# Redesigning a nanobody against a plasmid stabilization protein

Target, a bacterial plasmid stabilization protein: MILKNVGSVPQTPIYLPEARNAVKKLPPAIKPSVKHGIERFINHPFDGKELVDELSSFRSIAIGKYRIIYMIIEKQRLIEIYFIGHRRDVYMSFKELLEKINKSPF

Starting nanobody, numbered sequentially along the chain: QVKLEESGGGLVQAGGSLRLSCAASERLTAFARMAWFRQAPGAEREFVAVITLLGGKTYYADSVKGRFTISRDNAKVTVYLQMNNLKREDTAVYFCAVREPTITGGGVESFDYWGQGTQVTVSS

Modelled complex:
Amino acid sequence: MILKNVGSVPQTPIYLPEARNAVKKLPPAIKPSVKHGIERFINHPFDGKELVDELSSFRSIAIGKYRIIYMIIEKQRLIEIYFIGHRRDVYMSFKELLEKINKSPF
Amino acid sequence: QVKLEESGGGLVQAGGSLRLSCAASERLTAFARMAWFRQAPGAEREFVAVITLLGGKTYYADSVKGRFTISRDNAKVTVYLQMNNLKREDTAVYFCAVREPTITGGGVESFDYWGQGTQVTVSS
Repeated sequence: MILKNVGSVPQTPIYLPEARNAVKKLPPAIKPSVKHGIERFINHPFDGKELVDELSSFRSIAIGKYRIIYMIIEKQRLIEIYFIGHRRDVYMSFKELLEKINKSPF
Repeated sequence: QVKLEESGGGLVQAGGSLRLSCAASERLTAFARMAWFRQAPGAEREFVAVITLLGGKTYYADSVKGRFTISRDNAKVTVYLQMNNLKREDTAVYFCAVREPTITGGGVESFDYWGQGTQVTVSS
């Protein structure tokens, strides 16, 4: 990738395994609109809502009925996408994942 | 493949301090754990300390509690081990290790990547 704009470098976001699998499992009718929404959001990553409490390291952004949970790594100019899911259950599901992962420090 | 580079080892008098660093060659996710292990000559490798990259949750071997502190920088590519009040029994090669992703807890063999080690020698 050639850097042409100081202060902003567009790049493909990094998908964690759960998020990558979620994209693959999206209904075919909505998959293109979700992928397009992600492509737009990476140019404006700070537009996402900062989450609170145990999710305070993350942001989320809405694409239709779906939510993308991600982190911005400012110094490295990276976007890491951690979770994707339907608005009804995405936050509860992600909290459960984090709880499972953090059950042991190992 | 993630490469881990330890630094900061050396010779120190008992009661003294050292700070070890471990740098990862590529970005780790928020789910990663970074840990220190050590191995004295003729001994099995033993756990020293671990930190979760998300939330900074730490755990220490009983033998180092209160004397050693594990931490990481905001860039999330370097972990540190501050070793205070060093004792002769702390003499060992210290290894950095990384686990990604973490689904199970475990000992030495559940960590995916290992550094080459840095020697710490505590003299009286």

The structures and the binding effects described here were all computed; none were measured.

1. The first mutant carried two swaps in CDR1, the first binding loop: threonine 29 to asparagine and arginine 33 to lysine. Thr29 had packed on the target's Leu16. Arg33 had hydrogen-bonded to the backbone of the target's Ile101, Ser104 and Pro105, and packed on Ile101, Pro105 and Phe106. After the two swaps, the binder is predicted to bind tighter, so both were kept. Asn29 still met Leu16 and added Tyr82, while Lys33 bonded to the backbone of Ile101, Ser104 and Phe106. Lysine keeps the positive charge and the hydrogen bonding, but the contacts don't show which swap helped.

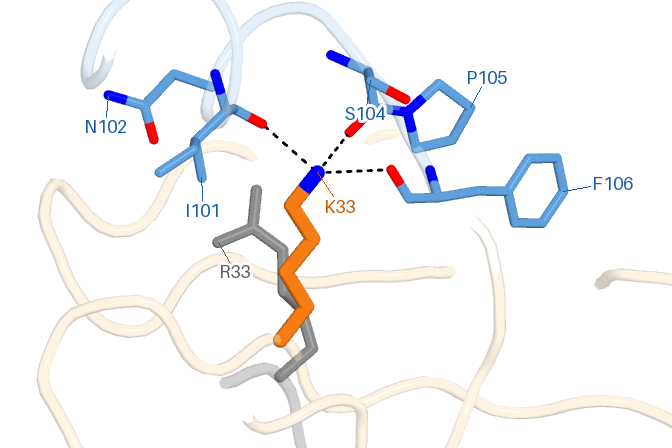
Arginine 33 to lysine, with the old side chain in gray, the new one in orange and the target's Ile101, Asn102, Ser104, Pro105 and Phe106 in blue. In every panel, a dashed line is a polar contact in that particular model; some don't hold up in repeat predictions, and the text doesn't count them.

2. The next mutant changed CDR3, the third loop: glycine 105 to phenylalanine and valine 108 to isoleucine. Gly105 had no steady contact with the target, and Val108 only grazed its Phe106. Predicted binding verdict for the pair: worsened. The current lead stayed as it was. Neither new side chain found a lasting contact, and the binder's Tyr59 lost a hydrogen bond to the backbone of Lys103 and its packing on Ser104. Perhaps the extra bulk disturbed the neighboring contacts without earning any of its own.

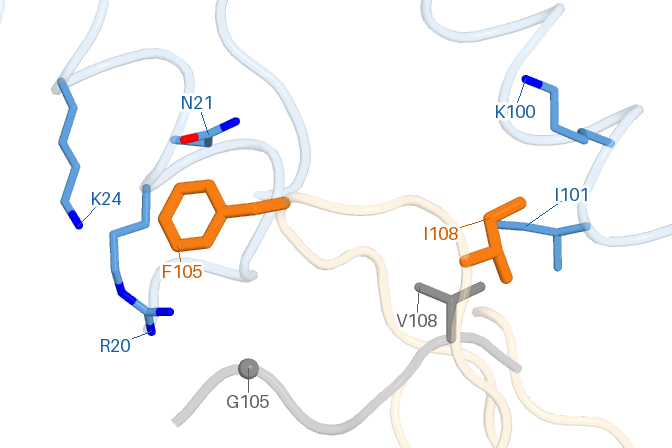
Glycine 105 to phenylalanine and valine 108 to isoleucine, with the target's Arg20, Asn21, Lys24, Lys100 and Ile101.

3. Then came arginine 27 to lysine in CDR1 and valine 50 to threonine in CDR2, the second loop. Arg27 had packed on the target's Ile73 and formed a salt bridge with its Glu80; Val50 had packed on Pro105. Predicted effect on affinity: strongly detrimental, and the pair was dropped. The model could not settle on a reliable arrangement for this mutant, so there are no new contacts to interpret. Lysine keeps arginine's charge, so charge alone doesn't explain the loss, and the two swaps can't be separated.

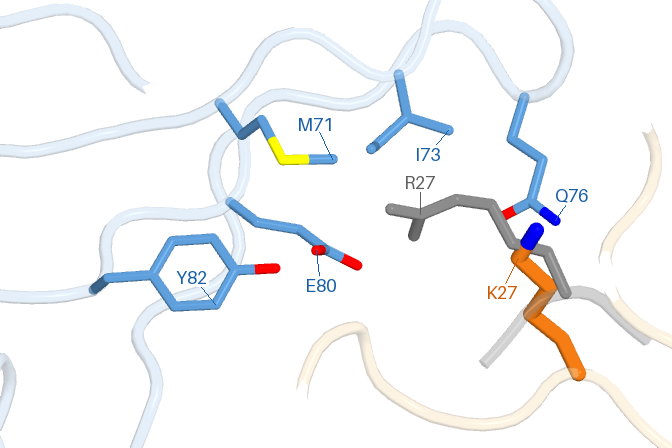
Arginine 27 to lysine, beside the target's Met71, Ile73, Gln76, Glu80 and Tyr82.

4. A single swap followed in CDR2: leucine 54 to phenylalanine. Leu54 had packed on the target's Phe58 and Leu98. With Phe54 on the binder, predicted binding was up on the current lead, and the swap was carried forward. Phe54 covered the same two residues. Nearby, the binder's Lys33 now also packed on Phe106, and Thr52 on Asn102. A likely reason is that the larger aromatic ring fills this greasy patch more fully than leucine did.

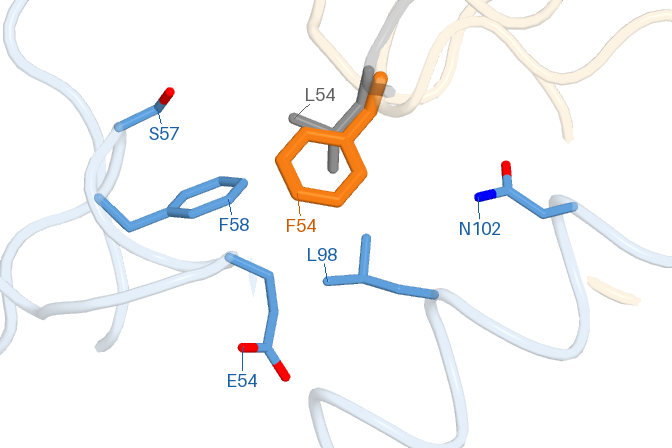
Leucine 54 to phenylalanine, with the target's Glu54, Ser57, Phe58, Leu98 and Asn102.

5. The next mutant combined alanine 30 to proline in CDR1 with arginine 99 to glutamate in CDR3. Ala30 had packed on the target's Tyr82 and hydrogen-bonded to it through its own backbone; Arg99 had packed on Phe106. My guess, from the model, is that this pair greatly weakens binding, and it was not kept. The binder shifted on the target. Pro30 packed on Leu16 and Tyr82 without the backbone bond, Glu99 only brushed Pro105, and Lys33 lost several of its contacts. Proline's rigidity and the reversed charge at 99 are both plausible culprits, and nothing here separates them.

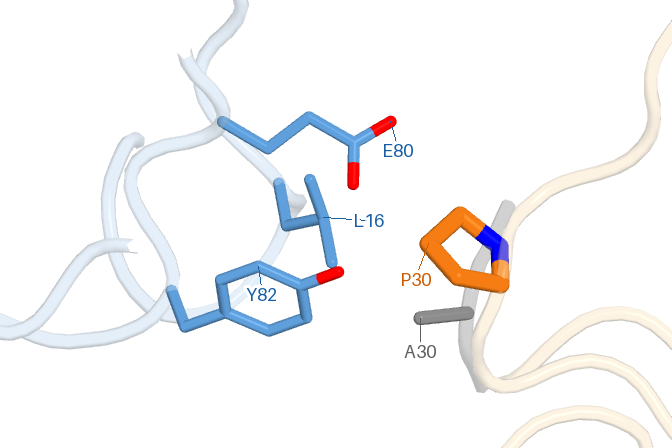
Alanine 30 to proline, with the old binder laid onto the new pose and the target's Leu16, Glu80 and Tyr82.

6. Lysine 33 to phenylalanine was tried with glycine 107 to phenylalanine in CDR3. Lys33 had bonded to the backbone of the target's Ile101, Ser104 and Phe106, and packed on Ile101 and Phe106. Gly107 had just touched Phe106. After these swaps, the binder is predicted to bind far more loosely, so the lead was unchanged. Phe33 kept only its packing on Ile101, and Phe107 made no steady contact. Phenylalanine's side chain cannot form the hydrogen bonds lysine made, which probably accounts for part of the loss.

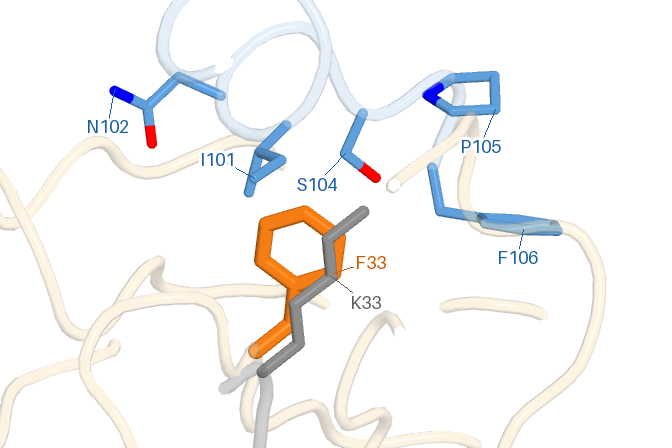
Lysine 33 to phenylalanine, with the target's Ile101, Asn102, Ser104, Pro105 and Phe106.

7. Next, glycine 106 to serine, alone, in CDR3. Gly106 had made only a glancing contact with the target's Phe106. Predicted binding verdict: steady, with no gain to justify keeping it. Ser106 had no lasting contact, and the binder's Tyr59 lost its packing on Asn102. The small polar side chain apparently found nothing to do here.

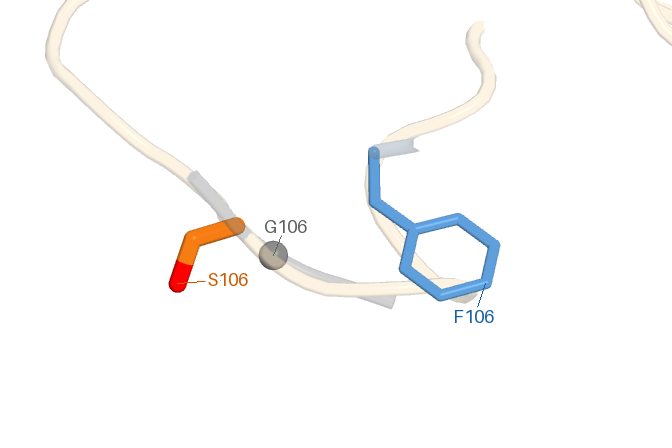
Glycine 106 to serine, near the target's Phe106.

8. Tyrosine 59 to glutamine in CDR2 was paired with glycine 106 to leucine. Tyr59 had been a busy residue, bonding to the backbone of the target's Asn102 and Lys103 and packing on Asn102, Lys103, Ser104 and Pro105. Gly106 had again only skimmed Phe106. Predicted effect on affinity: strongly detrimental, and the lead stood. The binder shifted, Gln59 and Leu106 both packed on Phe106, and Arg27 lost its salt bridge with Glu80. Glutamine has no aromatic ring to replace tyrosine's broad packing, though Leu106 may share the blame.

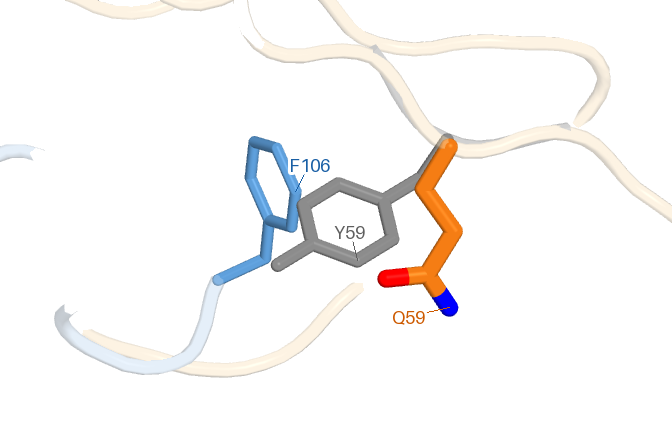
Tyrosine 59 to glutamine, with the old binder laid onto the new pose and the target's Phe106.

9. The same tyrosine was then changed to lysine, together with isoleucine 103 to valine in CDR3. Tyr59 had the contacts just described, and Ile103 barely met the target's Glu18. With both swaps on the binder, predicted binding was far down on the current lead, and they were discarded. Lys59 made no steady contact. Val103 did pack on Pro17 and Glu18, but the binder's Val50 lost Pro105 and Thr52 lost its hydrogen bond to Asn102. A flexible, charged chain seems a poor stand-in for an aromatic ring at 59.

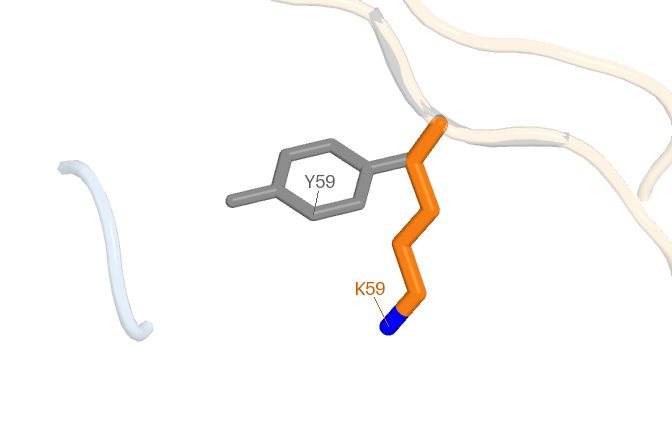
Tyrosine 59 to lysine, with the old binder laid onto the new pose and no target residue close enough to be drawn.

10. Two phenylalanines went into CDR3 next: isoleucine 103 to phenylalanine and glycine 106 to phenylalanine. The old residues had made only slight contact, Ile103 with the target's Glu18 and Gly106 with its Phe106. My guess, from the model, is that this pair weakens binding, and the lead was kept. Phe103 packed on Pro17 and Phe106 on the target's own Phe106, yet the binder's Phe111 lost that same target residue and Tyr59 lost Lys103. The added bulk may have displaced contacts that were already working.

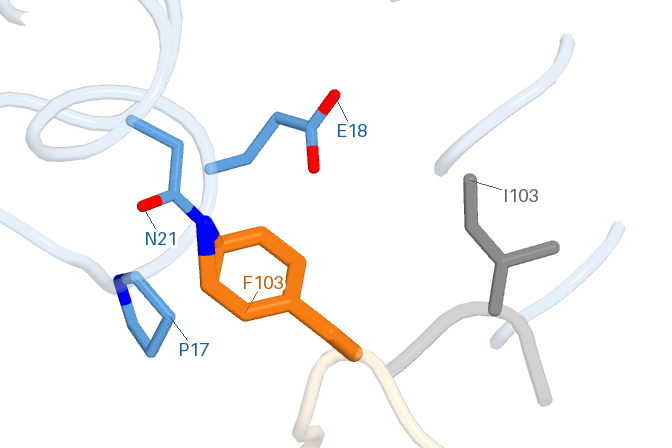
Isoleucine 103 to phenylalanine, with the old binder laid onto the new pose and the target's Pro17, Glu18 and Asn21.

11. Phenylalanine 31 to isoleucine, in CDR1, was tested alone. Phe31 had packed on the target's Leu16, Tyr82, Phe94, Leu97, Leu98 and Ile101. After the swap, the binder is predicted to bind more loosely, so Phe31 stayed. Ile31 held on to four of those residues but lost Phe94 and Leu97. Isoleucine is just as greasy but smaller and not aromatic, so it probably fills the pocket less well.

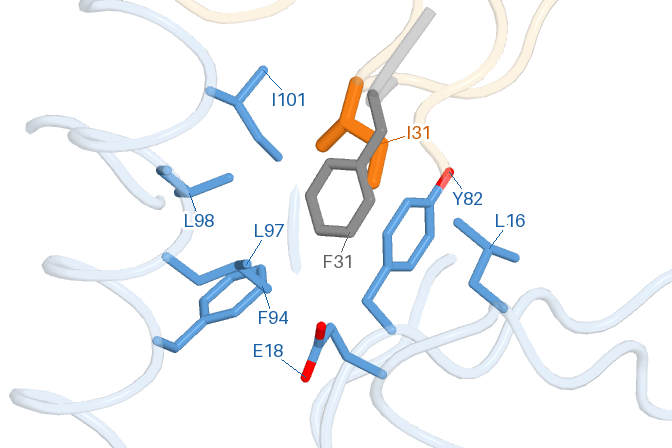
Phenylalanine 31 to isoleucine, with the target's Leu16, Glu18, Tyr82, Phe94, Leu97, Leu98 and Ile101.

12. Lysine 33 to histidine came next, alone. Lys33 still had its three backbone hydrogen bonds, to Ile101, Ser104 and Phe106, and its packing on Ile101 and Phe106. Predicted binding verdict: steady, and lysine was retained. His33 kept only the bond to Ile101, while the binder's Arg99 moved its packing from Phe106 to Pro105. Histidine can still hydrogen-bond, which may be why it was tolerated, though the contacts alone would have suggested a loss.

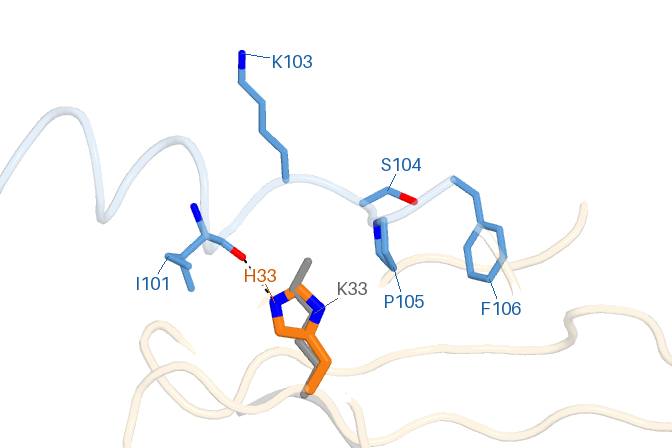
Lysine 33 to histidine, with the target's Ile101, Lys103, Ser104, Pro105 and Phe106.

13. Tyrosine 59 to serine was joined by isoleucine 103 to leucine. Tyr59 had bonded to and packed along the target's 102–105 stretch; Ile103 had only grazed Glu18. Predicted effect on affinity: strongly detrimental, and neither swap was kept. Ser59 made no steady contact, while Leu103 packed on Leu97 and Ile101. Serine is probably too small to cover what the tyrosine ring had covered, and the new leucine contacts did not make up for it.

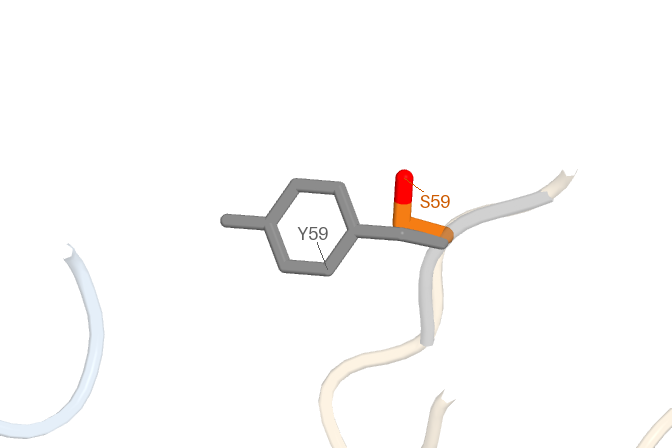
Tyrosine 59 to serine, with the old binder laid onto the new pose and no target residue close enough to be drawn.

14. Arginine 99 to proline was tried alone in CDR3. Arg99 had packed on the target's Phe106. With Pro99 on the binder, predicted binding was down on the current lead, so arginine stayed. Pro99 made no steady contact, and Tyr59 lost its packing on Asn102 and Lys103. The shorter, uncharged side chain likely cannot reach what arginine's long one did.

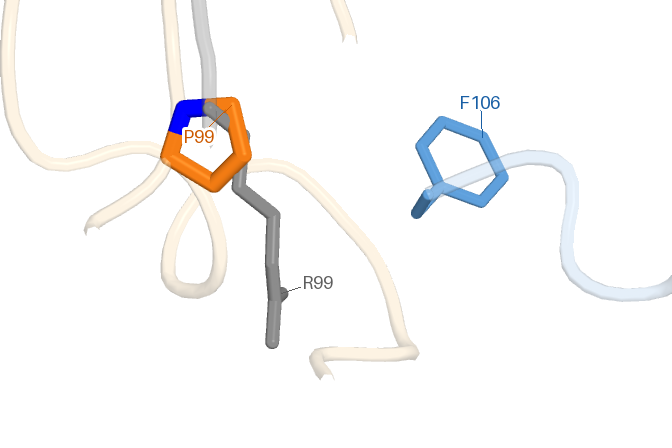
Arginine 99 to proline, near the target's Phe106.

15. Glycine 106 to valine was another solo swap. Gly106 had barely met the target's Phe106. My guess, from the model, is that this leaves binding unchanged, and the lead stayed put. Val106 made no steady contact, so a modest greasy side chain apparently gains nothing here.

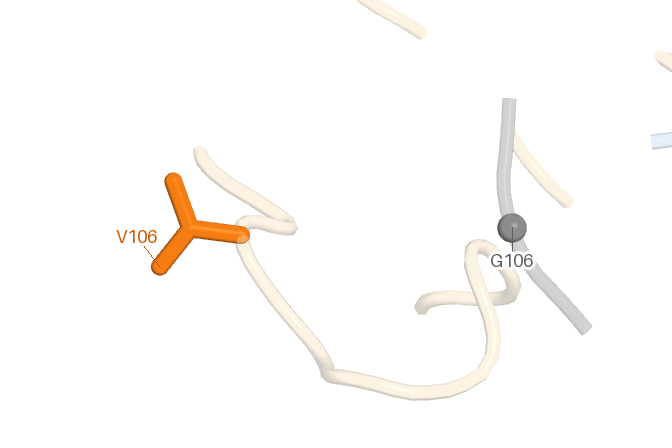
Glycine 106 to valine, with the old binder laid onto the new pose and no target residue close enough to be drawn.

16. Tyrosine 59 to phenylalanine was combined with proline 101 to aspartate in CDR3. Tyr59 had its two backbone hydrogen bonds and its packing on the target's Asn102, Lys103, Ser104 and Pro105; Pro101 had no steady contact. After these swaps, the binder is predicted to bind tighter, and both were adopted. Phe59 gave up the hydrogen bonds but kept all four packing partners. Asp101 touched nothing steadily, yet its neighbor Thr102 gained a hydrogen bond to Glu18 and packing on Leu97. The aromatic ring may matter more at 59 than the hydroxyl, but the pair can't be split.

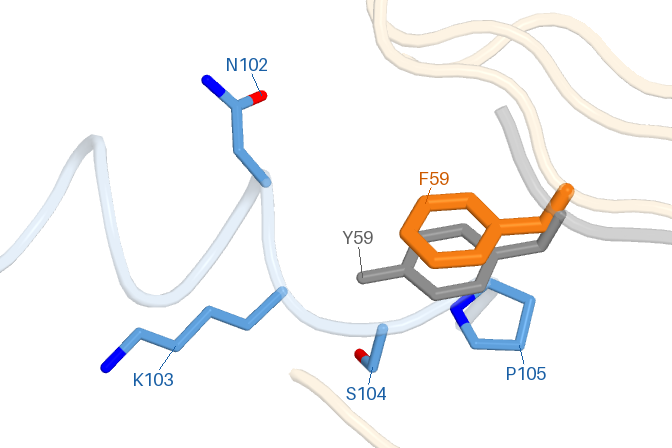
Tyrosine 59 to phenylalanine, with the target's Asn102, Lys103, Ser104 and Pro105.

17. The next mutant returned phenylalanine 59 to tyrosine and changed glycine 106 to leucine. Phe59 had packed on the target's residues 102 to 105, and Gly106 had only brushed Phe106. Predicted binding verdict: worsened, so the lead kept Phe59 and Gly106. Tyr59 regained backbone hydrogen bonds, to Asn102 and Ser104, and Leu106 packed on Pro105, but Lys33 lost all three of its own. The new contacts may have come at Lys33's expense, through either swap.

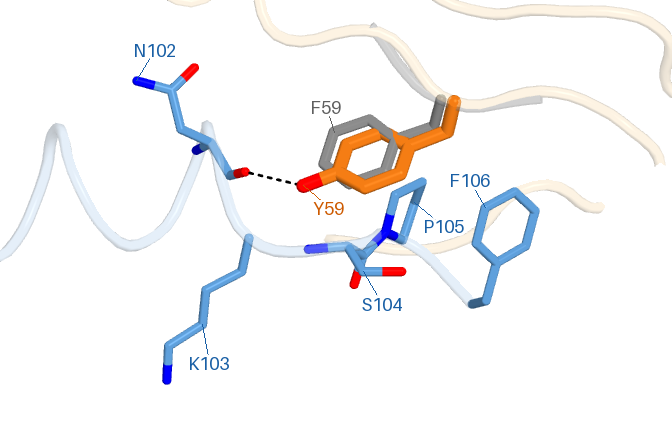
Phenylalanine 59 to tyrosine, with the target's Asn102, Lys103, Ser104, Pro105 and Phe106.

The best design overall was therefore the mutant with Phe59 and Asp101, which also carried Asn29, Lys33 and Phe54. It is predicted to bind far better than the starting nanobody.

Best design: QVKLEESGGGLVQAGGSLRLSCAASERLNAFAKMAWFRQAPGAEREFVAVITLFGGKTFYADSVKGRFTISRDNAKVTVYLQMNNLKREDTAVYFCAVREDTITGGGVESFDYWGQGTQVTVSS

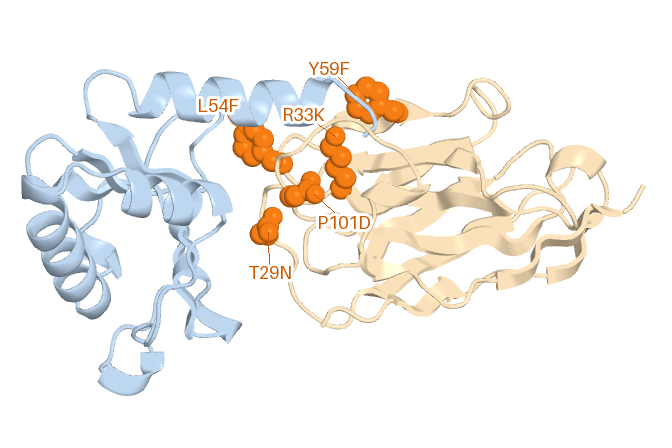
The whole complex, with the target in pale blue, the binder in pale orange and the side chains that differ from the start shown as orange spheres.

What does this target want from a binder? The predictions favor large aromatic side chains against its greasy surface. Phe31 beat isoleucine and Phe54 beat leucine, each in a clean single swap. Position 59 also seems to need an aromatic ring to cover the target's residues 102 to 105: glutamine, lysine and serine all fared far worse there, though each had a companion swap. Phenylalanine looks preferable to tyrosine at 59, with the same caveat.

At 33, the predictions favor a side chain that can hydrogen-bond to the target's backbone near its end. Lysine served well and histidine about equally, while phenylalanine appeared in a much weaker pair. Arg99 is worth keeping over proline, and glutamate there looks risky. Arg27, with its salt bridge to Glu80, and Ala30, with its backbone bond to Tyr82, are best left alone, although neither was tested by itself.

In CDR3, more bulk was not a reliable route to tighter predicted binding. Serine and valine at 106 changed little, and every mutant with a larger residue there, or with a replacement at 103, lost ground alongside its partner swap. New contacts did not guarantee a gain when established ones were disturbed.